# A nanobody against a bacterial fasciclin protein

Let's begin with the surface our nanobody covers. On the target, a bacterial Beta-Ig-H3/fasciclin protein, helices, strands and loops meet in a patch that mixes hydrophobic side chains with polar groups and exposed backbone.

Here is the target: MSSSPFSRTVAETVAADATFTSLDRAIVAAGLTDTLKTIGPFTLFAPTDAAFARLPEGTLENWLKPENKAELVSVLQYHLVHGRVSTSEVGRMRDARTVQGEAAVIRMTDGRVTINDANVSLAELPSSNGVIYPIDKVIVPIRH

And here is the starting nanobody: EVQLVESGGGLVQAGGSLRLSCVASGIISSDNTMAWYRQPPGNERDWVATINRGRTEYADSVKGRFTVSRDNAKNTLYLQMNSLEPEDTATYYCWDFNDNIWGQGTLVTVSS

Backbone model:
């Protein structure tokens, strides 16, 4: 394995970055660490700790309870898209077809990209098995 | 502990159809996200299709030609491939996203 900055998977990149501590806890609690280390490729729209802080009080704590693991897995899968989506591609998309199965809405306005009202940072973090776009809000699928 | 085993691959002429099966050796939750990937010769593994609780999504290159489905009673994931093209030649893998279990793959060769 190369010693380049691309030697870390999506899971390892999140785990090593101090701005994603809540996301890392969520991934571990959902049992998805090994999944996000596999060959992928994946695109992860990764909420920062500031994004998690915007959730209603107690939301993350409830997701971390063992009885809510299935819901937590669904929320995390909603932040994932199969494939390595480049910055030019994300700007042209109308929706993200998520691993969870529901689409998330992509909009581009004056060079700014949002996914379901979350601002997408186009300063992406490359990984050995994908790419990470930091976002400033946790996105949640519509339940049915 | 649970294993995924693909079958149904083979040689088929362009325009033909093929149905792949992926059988689990144990019970996989109906809530798990299951997917098909493929690896063309000399290329990276590419996503093909995903199914999660009846919701399906497809790569643009296969949309309208391929259908993923699941029979939970038989612990089996299917990929129906119609209107096959030489570009569909690949080893096809099934994958349990939630438990991170890959099958060994089944080779599909589409001749012109």
């Amino acid at each position: 394995m190369s010693s380049s900055p691309f030697s870390r998977t999506v899971a390892e990149t999140v785990a090593a970055d101090a701005t994603f501590t809540s996301l890392d806890r969520a991934i571990v609690a959902a049992g998805l660490t090994d999944t996000l280390k596999t060959i992928g490729p994946f695109t992860l729209f990764a909420p920062t700790d500031a994004a998690f802080a915007r959730l209603p009080e107690g939301t993350l704590e409830n997701w971390l309870k063992p009885e809510n693991k299935a819901e937590l897995v669904s929320v995390l899968q909603y932040h994932l898209v199969h494939g390595r989506v480049s910055t030019s591609e994300v700007g042209r998309m109308r929706d993200a077809r998520t691993v969870q199965g529901e689409a998330a809405v992509i909009r581009m306005t004056d060079g700014r990209v949002t996914i379901n009202d979350a601002n997408v940072s186009l300063a992406e973090l490359p990984s050995s098995n994908g790419v990470i776009y930091p976002i400033d809000k946790v996105i949640v699928p519509i339940r049915h | 502990e649970v294993q995924l085993v693909e079958s149904g691959g083979g040689l088929v002429q362009a325009g033909g159809s093929l149905r792949l099966s992926c059988v689990a050796s144990g019970i996989i939750s109906s809530d798990n996200t299951m997917a098909w990937y493929r690896q063309p010769p000399g290329n990276e593994r590419d996503w093909v299709a995903t199914i999660n609780r009846g919701r399906t999504e497809y790569a643009d290159s296969v949309k309208g030609r391929f259908t993923v489905s699941r029979d939970n009673a038989k612990n089996t994931l299917y990929l129906q491939m119609n209107s096959l093209e030489p570009e569909d030649t690949a080893t096809y893998y099934c994958w349990d996203f939630n438990d991170n279990i890959w099958g060994q793959g089944t080779l599909v060769t589409v001749s012109s």

Every structure and binding change we discuss is computed by prediction, and none is measured in the lab. Numbering runs sequentially along each chain, without an antibody scheme. Mutations are always in the nanobody, and we compare each mutant with the parent sequence, the best design so far.

## 1. W95->V and F97->L

We start in CDR3. W95 rests against target T35, T38 and F42. F97 contacts target L32, T35, Q77, L80 and V99, and its backbone hydrogen-bonds to that same T35.

Predicted binding is greatly reduced, and no reliable complex emerges. Both replacements are hydrophobic but probably too small to cover this surface, though we cannot separate their effects.

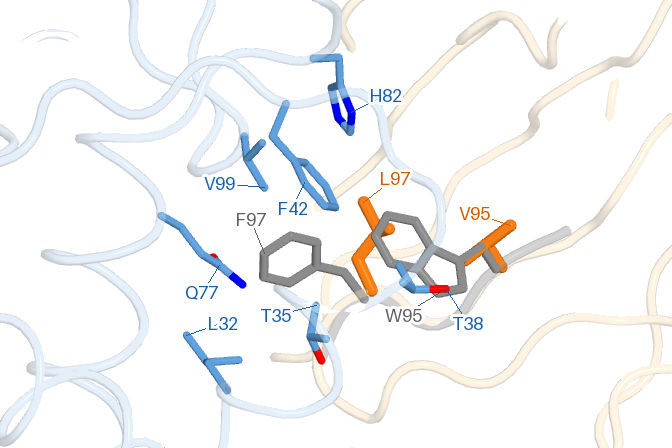
W95->V and F97->L are overlaid on the parent pose near target T35, F42 and V99, with old side chains gray, new ones orange and target residues blue. These views use one predicted model apiece and draw its polar contacts as dashes; a bond that most other predictions lack is treated as absent in the text.

## 2. N52->Y

In CDR2, N52 hydrogen-bonds to target Q77 and to the backbone of target Q100, a residue it also leans against.

With tyrosine, predicted binding is sharply reduced, and the nanobody's placement becomes uncertain. The ring may be too bulky for this polar spot.

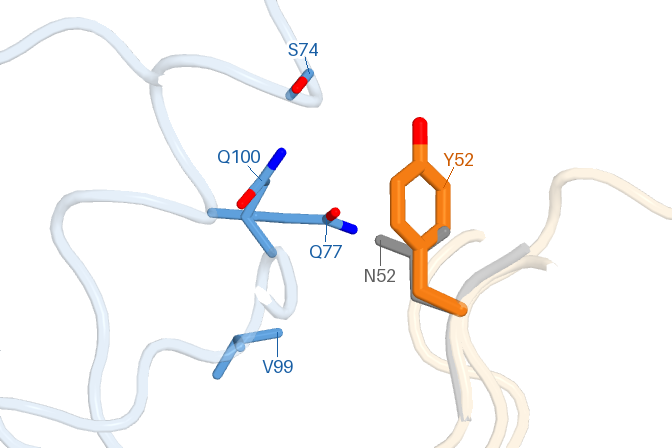
N52->Y is overlaid on the parent pose near target Q77 and Q100.

## 3. N52->K

Now the same asparagine, bridging target Q77 and Q100, becomes lysine.

Predicted binding is reduced. K52 keeps the bond to target Q77 but loses Q100, while nanobody R55 and E57 lose their packing against target G101 and R97. A short amide seems better suited to holding both partners.

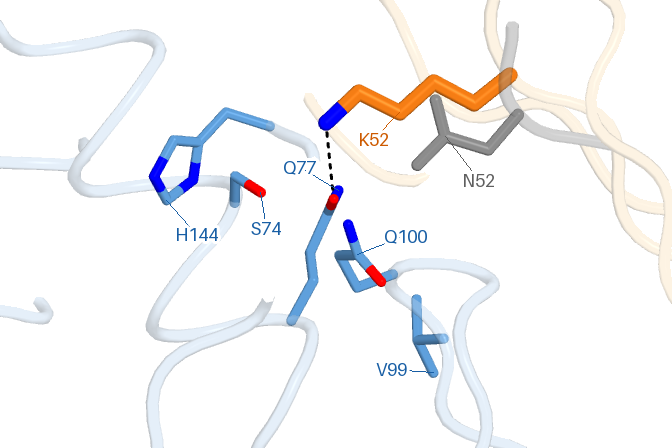
N52->K is shown with target Q77, Q100 and H144.

## 4. N98->D and N100->K

Back in CDR3, N98 hydrogen-bonds to target Q77. N100 lies against target D34 and T35, bonding to the backbone of the former.

This mutant has strongly reduced predicted binding and no dependable pose. Lysine near an aspartate looks attractive on paper, but the new charges may be costly to bury.

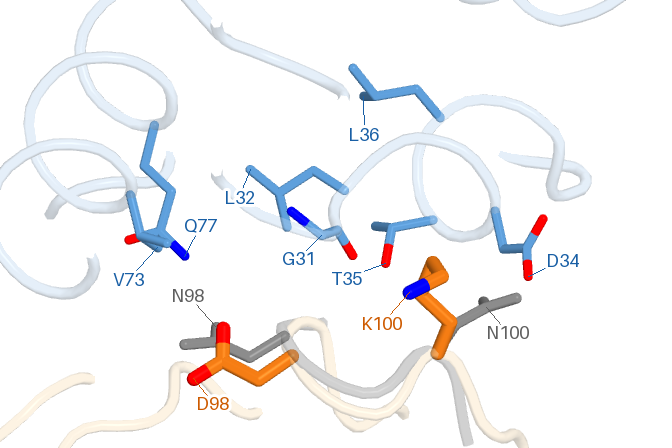
N98->D and N100->K are overlaid on the parent pose near target D34, T35 and Q77.

## 5. N98->W

Here N98 alone changes, trading the amide that bonds to target Q77 for an indole.

Predicted binding is greatly reduced. Without a trustworthy complex, we can only suspect crowding against the target helices or loss of the hydrogen bond.

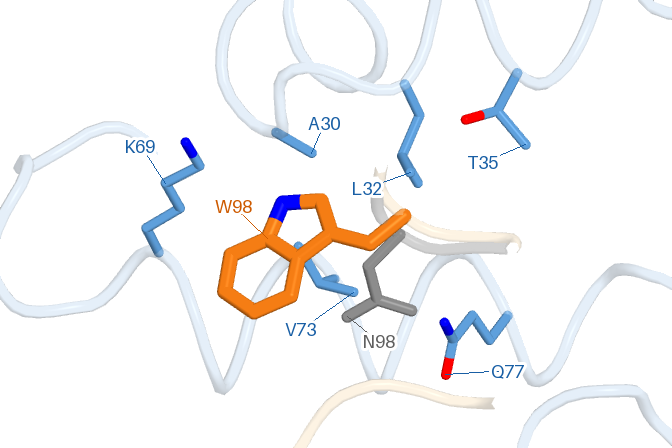
N98->W is overlaid on the parent pose near target L32, V73 and Q77.

## 6. T33->S and W95->Y

T33, in CDR1, hydrogen-bonds to target Q77, and W95 covers target T35, T38 and F42. Each mutation stays within its chemical family.

Predicted binding is sharply reduced, with no convincing pose. Perhaps tyrosine cannot replace the broader indole, but threonine's missing methyl could also matter.

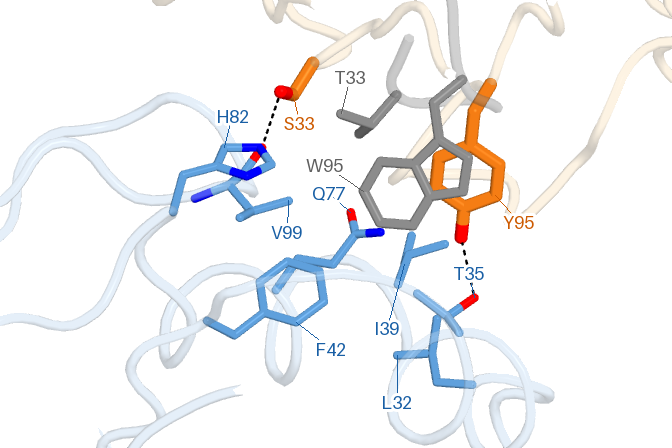
T33->S and W95->Y are shown with target T35, F42 and Q77.

## 7. M34->L and T50->Q

M34, in CDR1, makes no consistent contact with the target. T50, in CDR2, hydrogen-bonds to target H82.

Predicted binding is improved, and both mutations enter the parent sequence. Q50 keeps the bond to target H82, and also reaches target V99, packing against it and bonding to its backbone. Framework E44 gains contact with target P41 and a salt bridge to target R84. Glutamine's reach is a plausible explanation, although L34, still without a regular target contact, could help indirectly.

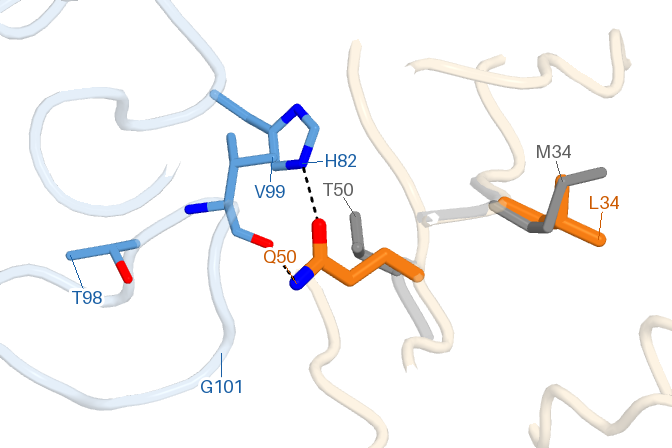
M34->L and T50->Q are shown with target H82 and V99.

## 8. W95->M

On this new parent, we exchange the ring lying over target T35, T38 and F42 for a flexible chain.

The result is reduced predicted binding. M95 only grazes target T35 and I39. Nanobody Y37 loses target H82 and nanobody E44 loses target P41, although nanobody T33 gains target V99. The broad, rigid indole probably helps seat the neighbouring framework.

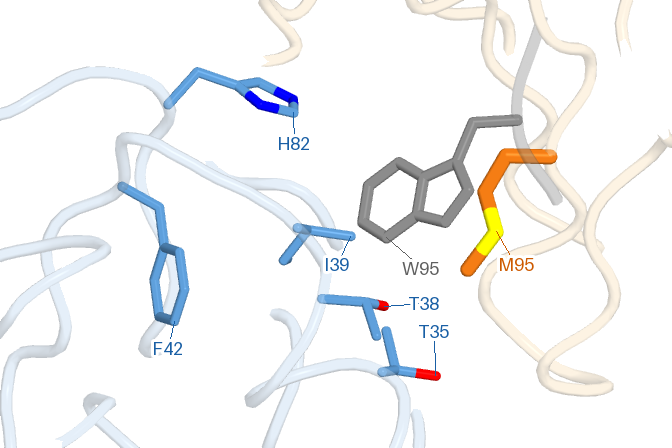
W95->M is shown with target T35, T38, I39 and F42.

## 9. N98->Q and N100->H

In the current parent, N98 just brushes target G31, L32, T35, V73 and Q77. N100 still sits against target D34 and T35, with its bond to the D34 backbone.

Predicted binding is greatly reduced, and the complex is too uncertain to read. This stretch of CDR3 may have little room for larger residues.

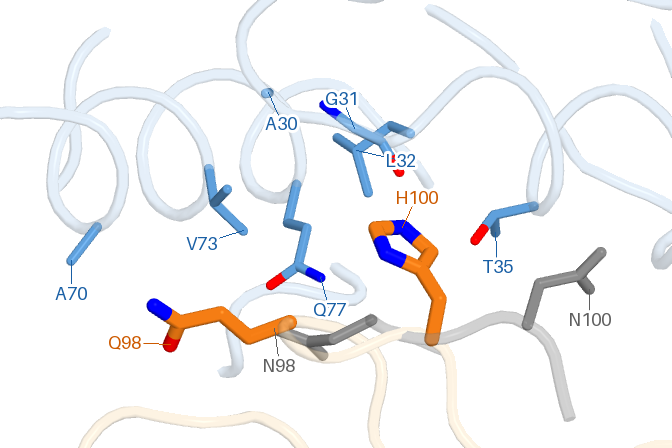
N98->Q and N100->H are shown with target G31, T35 and Q77.

## 10. Q50->R and N98->G

Q50 bonds to target H82 and the target V99 backbone, while N98 lightly touches the surface around target Q77.

We find strongly reduced predicted binding and no reliable pose. Arginine might crowd its site, or glycine might loosen CDR3.

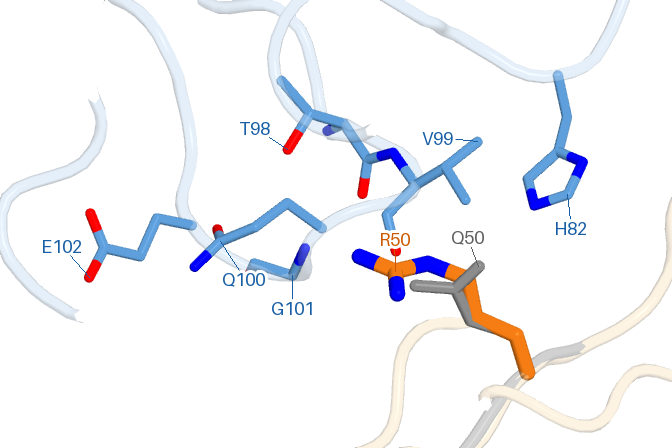
Q50->R is overlaid on the parent pose near target H82 and V99.

## 11. E57->P and F97->W

E57, in CDR2, rests against target R97. Nanobody F97 sits among target L32, T35, Q77, L80 and V99.

Predicted binding is sharply reduced. Yet W97 keeps the same partners, P57 still skims target R97, and the only loss elsewhere is Q50's packing against target V99. These contacts hardly explain so large a drop; strain from proline or from the larger ring is possible.

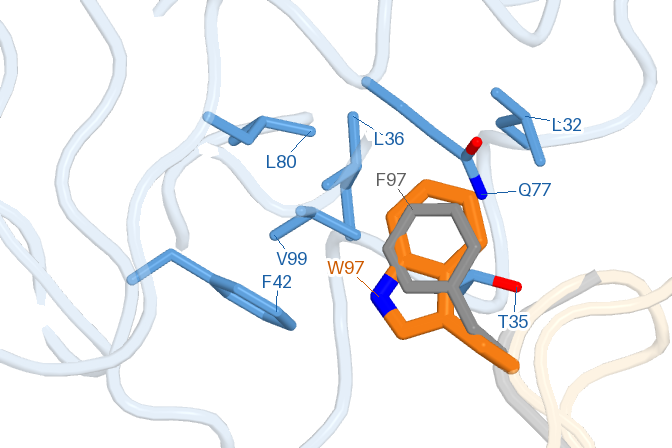
F97->W is shown with target L32, T35, Q77, L80 and V99.

## 12. R55->E and N98->V

R55, in CDR2, bonds to the target Q100 backbone but lies near another positive charge, target R143. N98 has only glancing contacts, including target L32 and V73.

Here predicted binding is reduced. E55 has no lasting target contact, and V98 touches as lightly as before. Nanobody T33 gains target V99, and nanobody E57 forms a salt bridge with target R97. Losing the Q100 bond may outweigh those gains, though valine could share the responsibility.

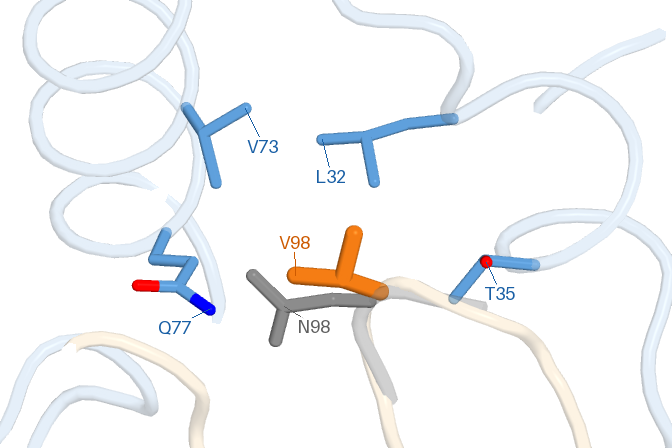
N98->V is shown with target L32, T35, V73 and Q77.

## 13. E57->N

The glutamate lying against target R97 now becomes a shorter, neutral amide.

Predicted binding is improved, so this mutant becomes the parent sequence. N57 gives up that packing and hydrogen-bonds to the backbone of target G101. Unlike a carboxylate, its amide can donate a hydrogen bond, which may explain the gain.

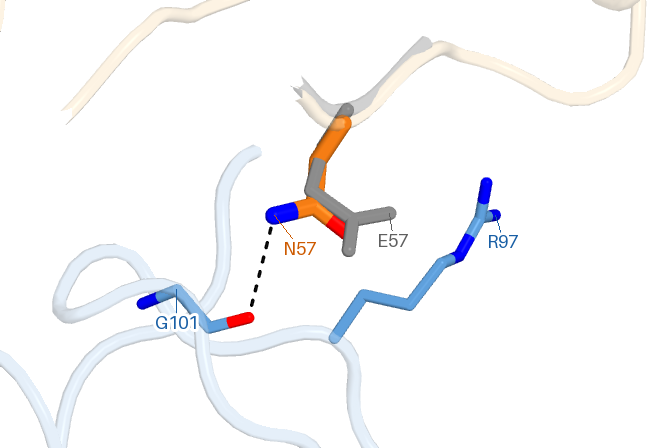
E57->N is shown with target R97 and G101.

## 14. N52->Y

We revisit this mutation in the updated parent, where N52 still bonds to target Q77 and the target Q100 backbone.

Again predicted binding is greatly reduced. Y52 instead contacts target H144 and bonds to its backbone, while nanobody R55 also loses its bond to target Q100. Reaching the target's tail apparently cannot replace that network.

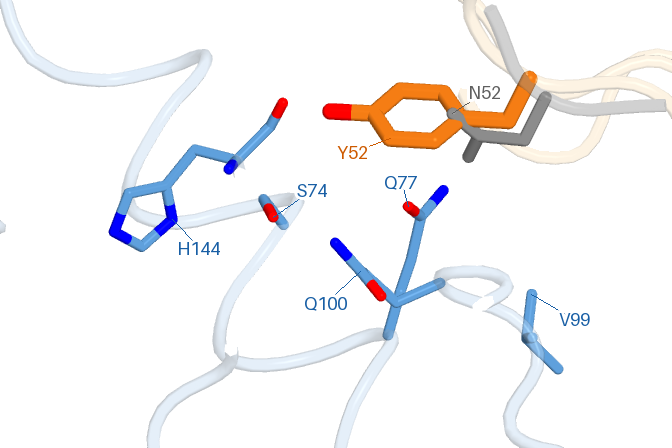
N52->Y is shown with target Q77, Q100 and H144.

## 15. F97->Y

This mutation adds one hydroxyl to the ring nestled among target L32, T35, Q77, L80 and V99.

Predicted binding is strongly reduced. Y97 keeps its backbone bond to target T35 but now lies against target H82 and V99. Nanobody N52 loses both hydrogen bonds, and nanobody N100 loses its packing against target D34. The largely hydrophobic pocket probably cannot accommodate the hydroxyl.

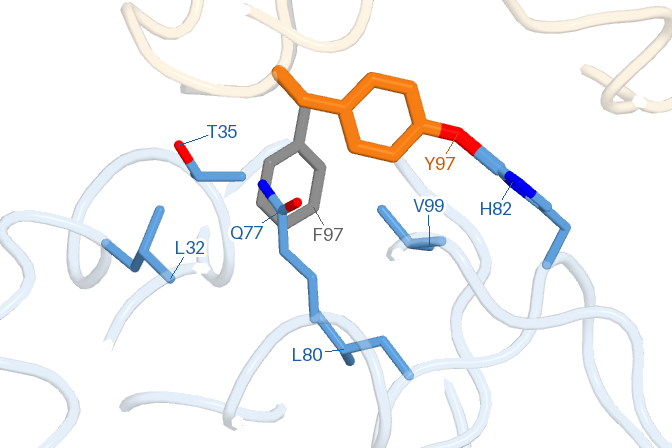
F97->Y is shown with target L32, L80, H82 and V99.

## What this target wants from a binder

The best design is mutant 13, carrying M34->L, T50->Q and E57->N. Its predicted binding is greatly improved over the start, and its interface is modelled with confidence.

Here is its sequence: EVQLVESGGGLVQAGGSLRLSCVASGIISSDNTLAWYRQPPGNERDWVAQINRGRTNYADSVKGRFTVSRDNAKNTLYLQMNSLEPEDTATYYCWDFNDNIWGQGTLVTVSS

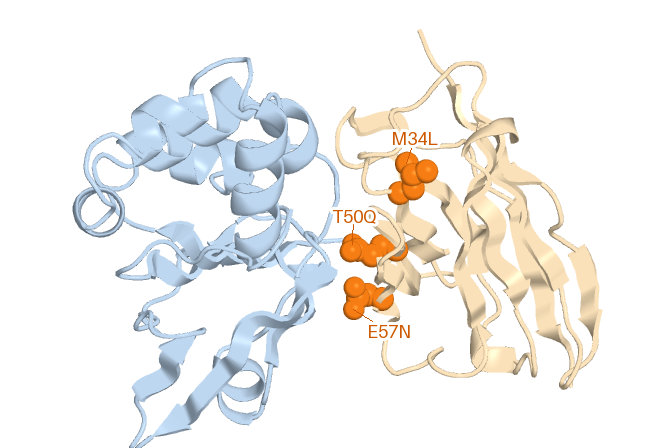
The final complex is shown with the target pale blue, the nanobody pale orange and side chains that differ from the start as orange spheres.

So what do the predictions favor? First, two aromatic anchors in CDR3: tryptophan at 95 over target T35, T38 and F42, and phenylalanine at 97 against target L32, L80 and V99.

Second, they favor neutral amides in CDR2 that reach the target backbone: Q50 to target V99, N52 to target Q100 and N57 to target G101. Around these, nanobody Y37, W47 and Q50 engage target H82, while nanobody T33, N52 and N98 engage target Q77.

Finally, they disfavor methionine at nanobody position 95, a hydroxyl on the ring at 97, and long or bulky residues at 52. They also support keeping R55, N98 and N100, though that evidence comes mostly from paired mutations.